# Fitting a nanobody to an acyl carrier protein

How do you grip a small helical protein whose exposed greasy side chains sit among charges and hydroxyl groups? Covering the hydrocarbon is favorable, but every polar group buried along with it needs a substitute for the water it loses. That is the problem posed by our target, an acyl carrier protein from Streptomyces.

The target sequence: MSRTEKIQQYIEERFLVEFGGDLDADTDLFKAGVIDSFGYIQLMNFLEDEFAFQMDEADILTDVFVSLSSIDDFVARKLAEPNPR

Our starting nanobody: EVQLVESGGGLVQAGGSLRLSCAASGFTVSDSSMGWYRQAPGKQRVVVASINPRGSTQYSNSVKGRFTISRDNAKNTVYLQMNSLKPEDTAVYYCAKDSIDWDGDRLTIKFYWGQGTQVTVSS

A model of the two together, with the target as the first chain:
Amino acid sequence: MSRTEKIQQYIEERFLVEFGGDLDADTDLFKAGVIDSFGYIQLMNFLEDEFAFQMDEADILTDVFVSLSSIDDFVARKLAEPNPR
Amino acid sequence: EVQLVESGGGLVQAGGSLRLSCAASGFTVSDSSMGWYRQAPGKQRVVVASINPRGSTQYSNSVKGRFTISRDNAKNTVYLQMNSLKPEDTAVYYCAKDSIDWDGDRLTIKFYWGQGTQVTVSS
């Protein structure tokens, strides 16, 4: 299962929604009422565990990734980084 | 000023129950998403339950079916009813409130935290 498919599946299962109709990859999930601040934290913890990277929580809260596409781009960027020392 | 004061923690035998309370001041609990986090020794702080302004609730898989988040708007208080407690539920439990700020299309989230209340579950 691709990176994008894993992220999409988590959002659909946790928040009981489906992509493909009125939700697309660029939909703002906060404005759509799909995700709230606590759900966002759970999603970020899932990403750390699933893709084995660490994130700076302060950075993810000051410019929040609000769509599937922005979340996917963030993960892709983290996976391209060298391991922190 | 925003204040969150947790209470109700303690030592309890496995299989027992506790109810945590979070008394809030400086805001109305029904206007914010509210949640409970826990931090076990040597572990990172994790969300266990949340309730949004509409009253919709979410739970982590590890507590689903055993824990219930609720609120009493007249008392401006959020509760966590914890049943069927297990030793792995041992942690400091924190009440939290969110604050969401939109600046154009940019979203900023801040969390406010209580001081925490210790829950210890013995086997």

All structures and outcomes here are computed, not measured, and reflect how a structure prediction model rates each interface. Residues are numbered sequentially along each chain, without an antibody numbering scheme.

At the start, the binder's Ser33, Tyr37, Val47, Ser50, Ala96 and Phe111 surround the target's Phe38. Next door, Leu107 and Ile109 of the binder's CDR3 loop cover a patch around the target's Phe30 and Val64. This design is our first running best, and each mutant is made from, and compared with, the running best of the moment.

## CDR3 and the surface around the target's Phe38

We begin with M34L+D98E, and predicted affinity is far lower. The binder's Met34 only grazes the target's Phe38, while Asp98 hydrogen-bonds to the target's Ser37. The mutant cannot be placed reliably. Glutamate keeps the charge but may overreach that hydroxyl, although we cannot separate the two mutations here.

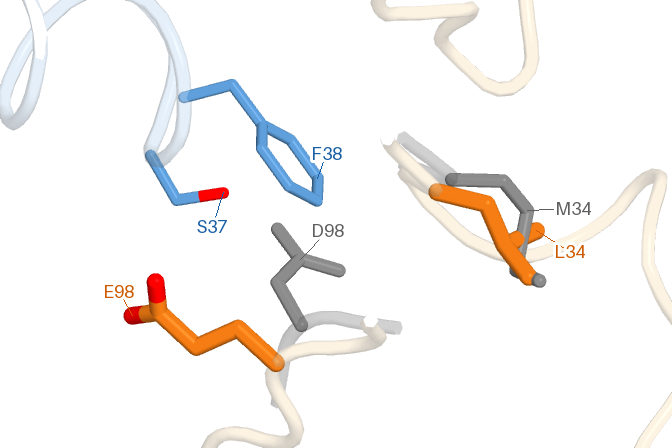
M34L+D98E overlaid on the earlier pose, with old side chains gray, new ones orange, and the target's Ser37 and Phe38 blue. These views use one predicted model apiece and draw its polar contacts as dashes; only those that persist from model to model count as bonds in the text.

Next, Q58D+L107H ranks lower. The binder's Asp58 gains a salt bridge to the target's Arg14. His107 keeps the backbone hydrogen bond to the target's Val64 and adds a bond to its Asp28, but gives up leucine's contact with Phe30. Perhaps the new polar contacts cannot repay uncovering that ring.

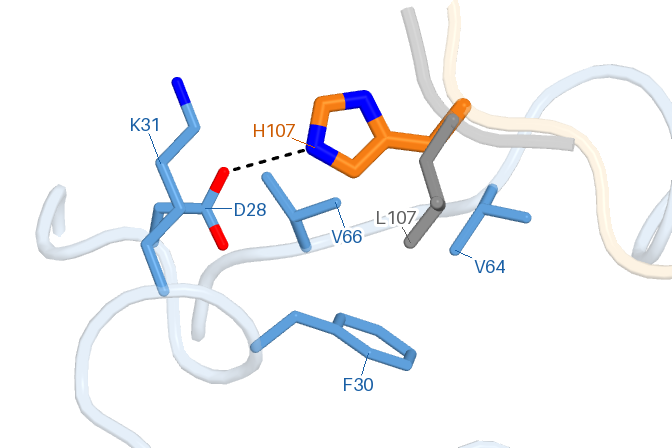
L107H beside the target's Asp28, Phe30, Val64 and Val66.

With D105N+I109V, the modelled interaction gets much weaker. Asp105 forms a salt bridge with the target's Lys31, and Ile109 nestles among the target's Phe30, Ser37, Tyr40, Leu61 and Val64. No dependable complex emerges afterward, which could reflect the missing charge, the shorter side chain, or both.

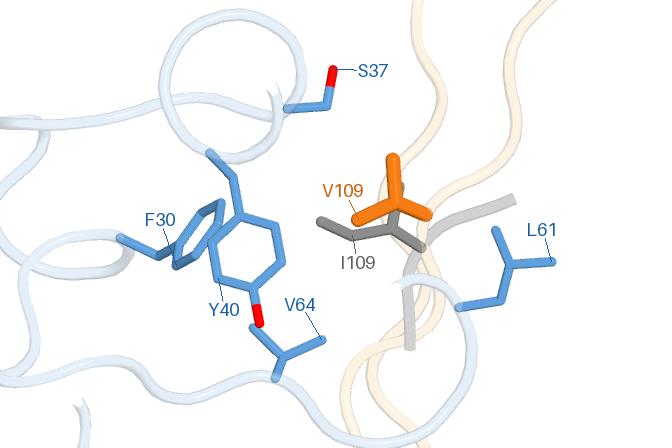
I109V among the target's Phe30, Tyr40, Leu61 and Val64.

A96V+T108I is expected to be a stronger binder. Val96 offers the target's Phe38 more hydrocarbon than alanine does, and Ile108 trades threonine's hydrogen bond to the backbone of the target's Thr62 for packing against that residue. Elsewhere, the binder's Gln58 gains a hydrogen bond to the target's Asp36, while Val47 and Trp102 lose touch with the target's Phe38 and Phe30, respectively. Snugger nonpolar packing is a plausible explanation, and we carry both mutations forward.

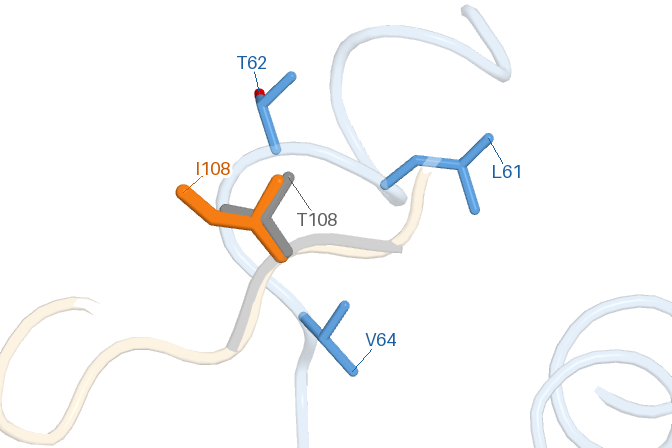
T108I beside the target's Leu61, Thr62 and Val64.

## CDR2 and the walls around the target's Phe38

G35M+Q58D ranks far below the new running best and has no convincing docked arrangement. The binder's Gly35 lies at the edge of the target's Phe38, where methionine may not fit. Meanwhile, aspartate replaces the glutamine that bonds to the target's Asp36, potentially bringing like charges together.

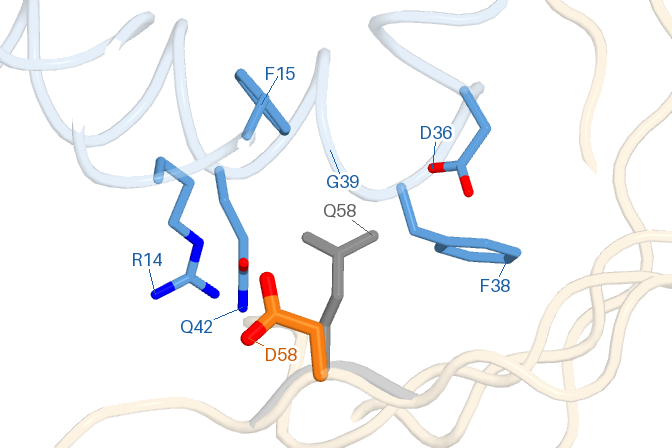
Q58D overlaid on the earlier pose, near the target's Arg14 and Asp36.

For R54G+Q58Y, predicted affinity is much lower. The binder's Arg54 has no consistent partner, whereas Gln58 has its bond to the target's Asp36. Tyrosine might crowd that spot, or glycine might loosen CDR2, but the mutant's position is too uncertain to tell us.

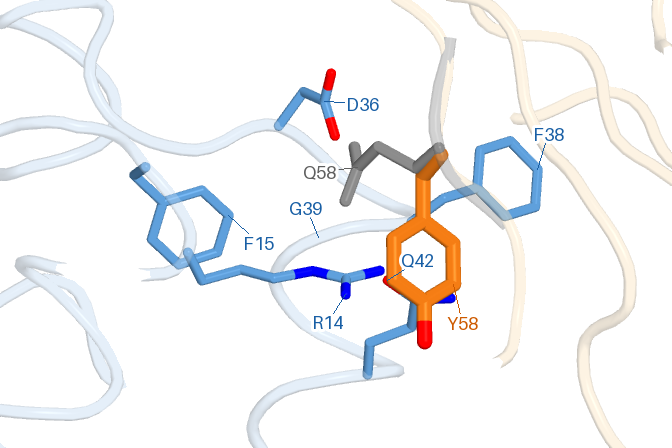
Q58Y overlaid on the earlier pose, near the target's Arg14, Phe15 and Asp36.

Now take S33G+F111W, which is expected to be a far weaker binder. Both original residues touch the target's Phe38, and Phe111 also meets its Ser37, Ile41 and Leu61. The model finds no clear fit afterward. Trimming one wall of a pocket while enlarging another may spoil its shape.

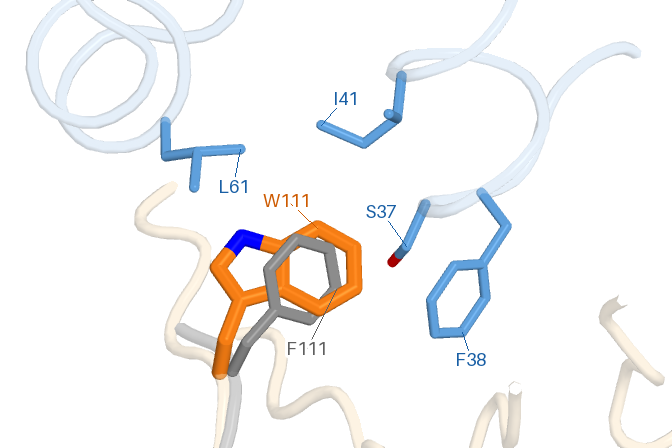
F111W overlaid on the earlier pose, with the target's Ser37, Phe38, Ile41 and Leu61.

## The rim by the target's Thr62 and Lys31

S32A+I108S makes the modelled interaction much weaker, leaving the binding mode unresolved. The binder's Ser32 makes no lasting contact, while Ile108 rests against the target's Thr62. Losing that packing to a small polar serine is the more obvious suspect, though an indirect effect on CDR1 remains possible.

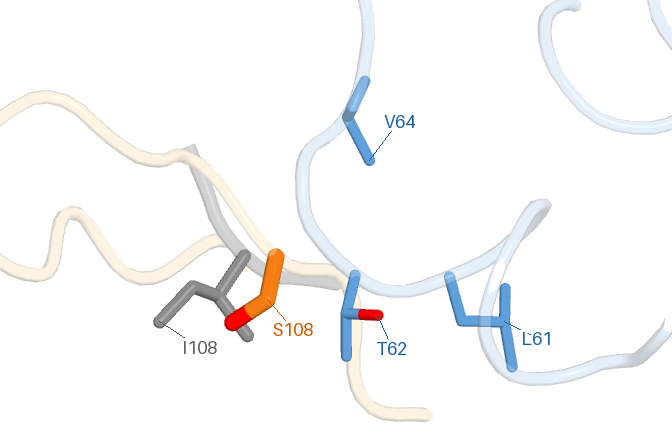
I108S beside the target's Leu61, Thr62 and Val64.

With D101I+W102Y, predicted affinity is higher. Binder position 101 has no stable contact before or after, and Tyr102 lies against the target's Lys31 just as tryptophan does. These contacts do not explain the gain. Both mutations join the running best.

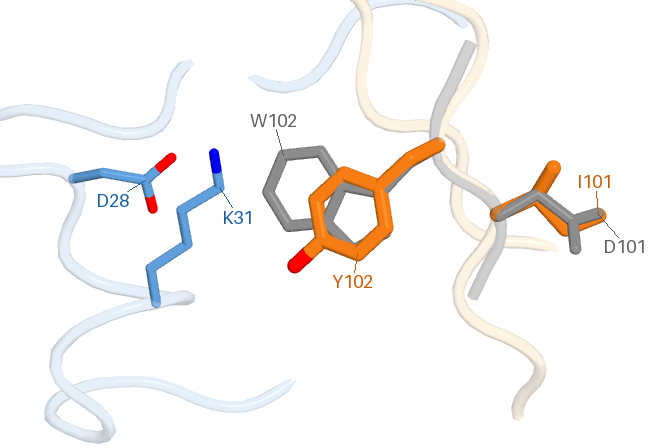
D101I+W102Y near the target's Asp28 and Lys31.

V96A+I108T restores two starting residues and ranks far lower. Ala96 and Thr108 still touch the target's Phe38 and Thr62, respectively, but the hydrogen bonds that the binder's Asn52 and Gln58 now make to the target's Asp36 disappear. The larger pair may therefore help seat the whole nanobody, with effects reaching CDR2.

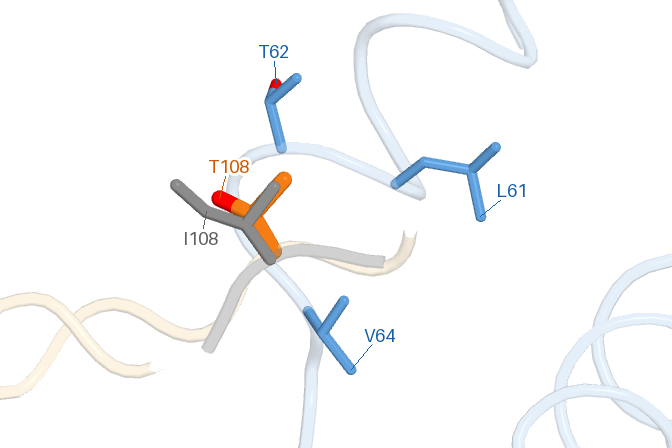
I108T beside the target's Leu61, Thr62 and Val64.

## The edges by the target's Ser37 and Arg14

M34L+I100L leaves predicted affinity about the same. Leu34 skims the target's Phe38 as methionine does, and Leu100 adds a faint touch of the target's Phe30 to one with Ser37. The binder's Arg106 gains a hydrogen bond to the backbone of the target's Thr62. We keep neither mutation, but tolerance of M34L here points toward D98E as the trouble in our first mutant.

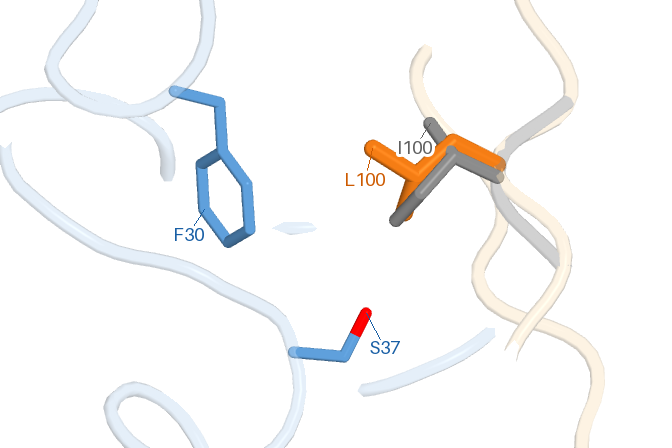
I100L near the target's Phe30 and Ser37.

M34L+Q58L ranks roughly level with the running best, which stays in place. Leu34 remains marginal. Leu58 exchanges the hydrogen bond to the target's Asp36 for contact with its Arg14, and the binder's Arg54 bonds to the backbone of the target's Gly33. Glutamine's bond thus seems replaceable, perhaps because arginine has a hydrocarbon stem for leucine to lean on.

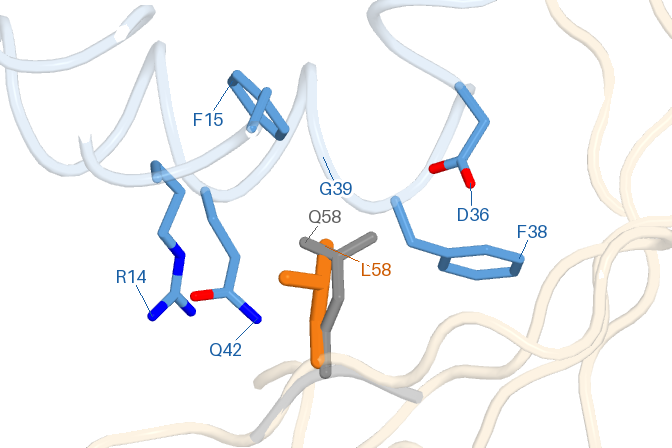
Q58L near the target's Arg14, Phe15 and Asp36.

## The hydrophobic center and its polar neighbors

S50E+I109N is expected to bind far more weakly, and no trustworthy complex forms in the model. Ser50 borders the target's Phe38, and Ile109 fills the patch around its Phe30 and Tyr40. Both substitutions put strongly water-loving groups against nonpolar surfaces, where burial is probably costly.

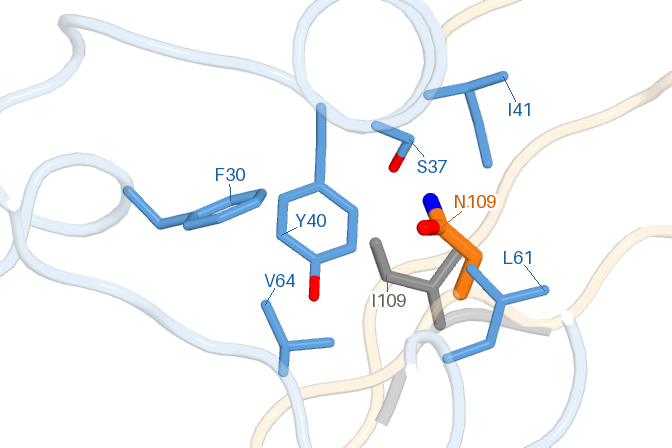
I109N overlaid on the earlier pose, among the target's Phe30, Tyr40, Leu61 and Val64.

Under G35Y+D98K, the modelled interaction weakens sharply, with no settled orientation. Tyrosine adds a ring where glycine just brushes the target's Phe38. Lysine replaces the short carboxylate that bonds to the target's Ser37 with a long cation. Either crowding or the loss of that acceptor could be responsible.

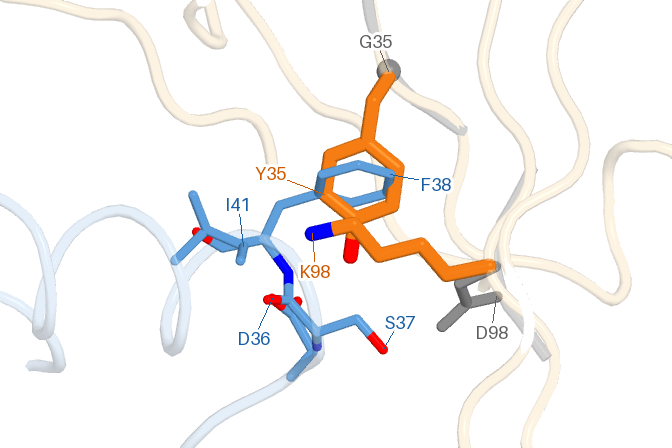
G35Y+D98K overlaid on the earlier pose, by the target's Asp36, Ser37 and Phe38.

## CDR2 and the flank of CDR3

I101D+I108T ranks lower. Binder position 101 still has no regular partner, and Thr108 recovers its hydrogen bond to the backbone of the target's Thr62 in place of isoleucine's packing. The drop is smaller than with V96A+I108T, suggesting that Val96 contributes, although neither mutant isolates it.

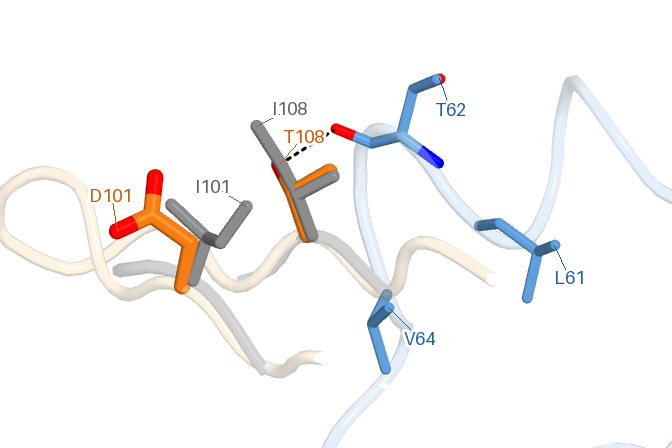
I101D+I108T with the target's Leu61, Thr62 and Val64.

For N52Y+I108L, predicted affinity falls a long way, and the nanobody's placement becomes doubtful. Tyrosine removes the small amide that bonds to the target's Asp36. Leucine keeps position 108 greasy but moves the branch point of a side chain that lies against the target's Thr62. Shape could matter at either site.

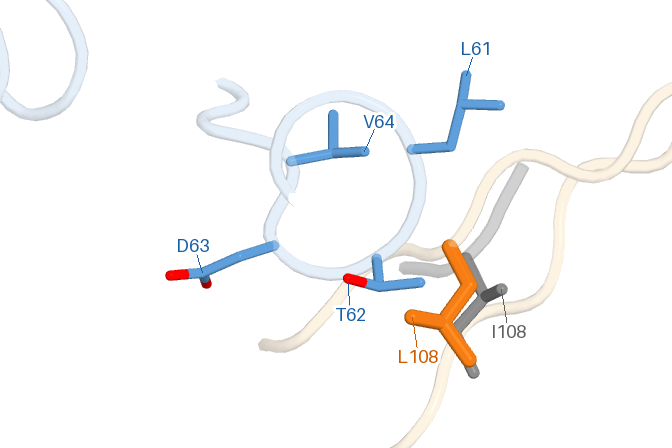
I108L beside the target's Leu61, Thr62, Asp63 and Val64.

S50V+Y102N is expected to be a much weaker binder. Ser50 sits against the target's Phe38 and Tyr102 against its Lys31, while the mutant's contacts cannot be read with confidence. Valine may be too wide for the pocket, and asparagine lacks a ring to lay along the lysine.

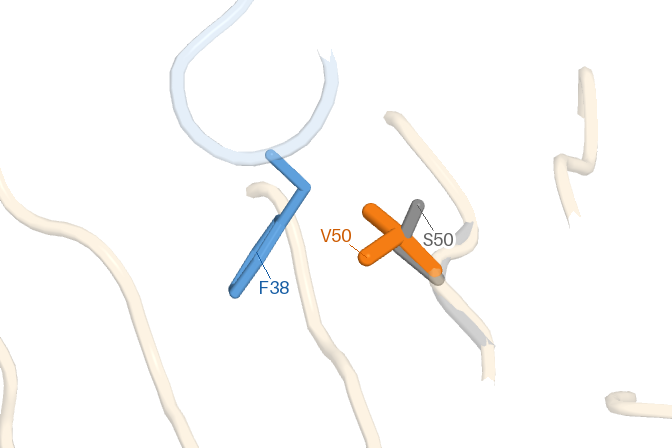
S50V overlaid on the earlier pose, next to the target's Phe38.

With Q58L+I100L, the modelled interaction gets stronger, and we keep both mutations. Leu58 again swaps the bond to the target's Asp36 for packing against its Arg14, while Leu100, like isoleucine, only grazes the target's Ser37. The binder's Val47 gains contact with the target's Ile41, and Arg106 bonds to the backbone of the target's Thr62. Each mutation makes little difference when paired with M34L, so either small benefits add up here or M34L masks them there.

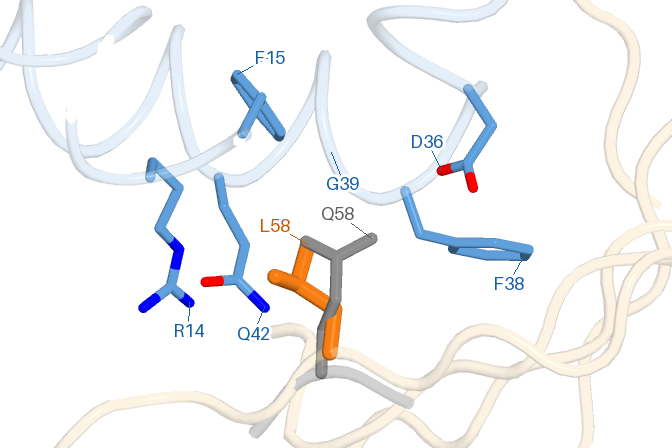
Q58L with the target's Arg14, Phe15 and Asp36.

## The whole interface

That mutant is our best design overall. It carries Q58L+A96V+I100L+D101I+W102Y+T108I, ranks far higher than the start, and has a confidently predicted interface.

Its sequence: EVQLVESGGGLVQAGGSLRLSCAASGFTVSDSSMGWYRQAPGKQRVVVASINPRGSTLYSNSVKGRFTISRDNAKNTVYLQMNSLKPEDTAVYYCVKDSLIYDGDRLIIKFYWGQGTQVTVSS

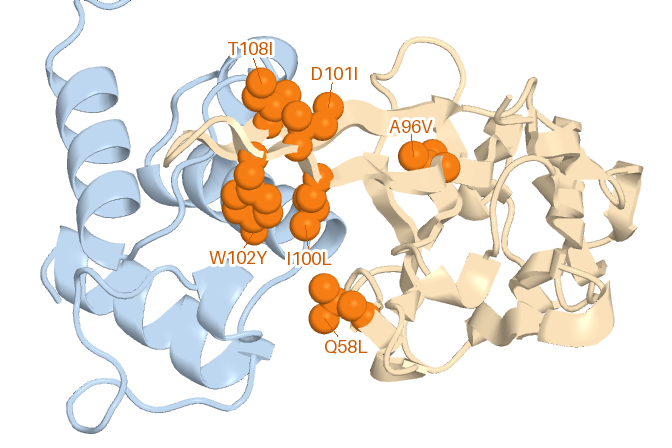
The final complex, with the target pale blue, the binder pale orange, and side chains that differ from the start as orange spheres.

So what does this target want? Because the mutations come in pairs, our answers for single positions are inferences. The predictions favor a close-fitting pocket for the target's Phe38, built from the binder's aromatic Tyr37 and Phe111, a compact Val96, and small residues at 33, 35 and 50.

They also favor a hydrophobic stretch of CDR3. The binder's Leu107 and Ile109 cover the target's Phe30 patch and make backbone hydrogen bonds to its Val64 and Leu61, while Ile108 lies against its Thr62. Around this center, short polar side chains fit best: binder Asp98 for the target's Ser37, and Asn52 for its Asp36. At the rim, an aromatic residue at binder position 102 suits the target's Lys31, and Leu58, when accompanied by Leu100, suits its Arg14.

Finally, the predictions argue against adding bulk or charge to the pocket at binder positions 35, 50 and 111, lengthening Asp98, and shrinking or adding polarity to positions 107 through 109. An extra salt bridge or hydrogen bond is no assurance of higher predicted affinity when it comes at the expense of nonpolar packing.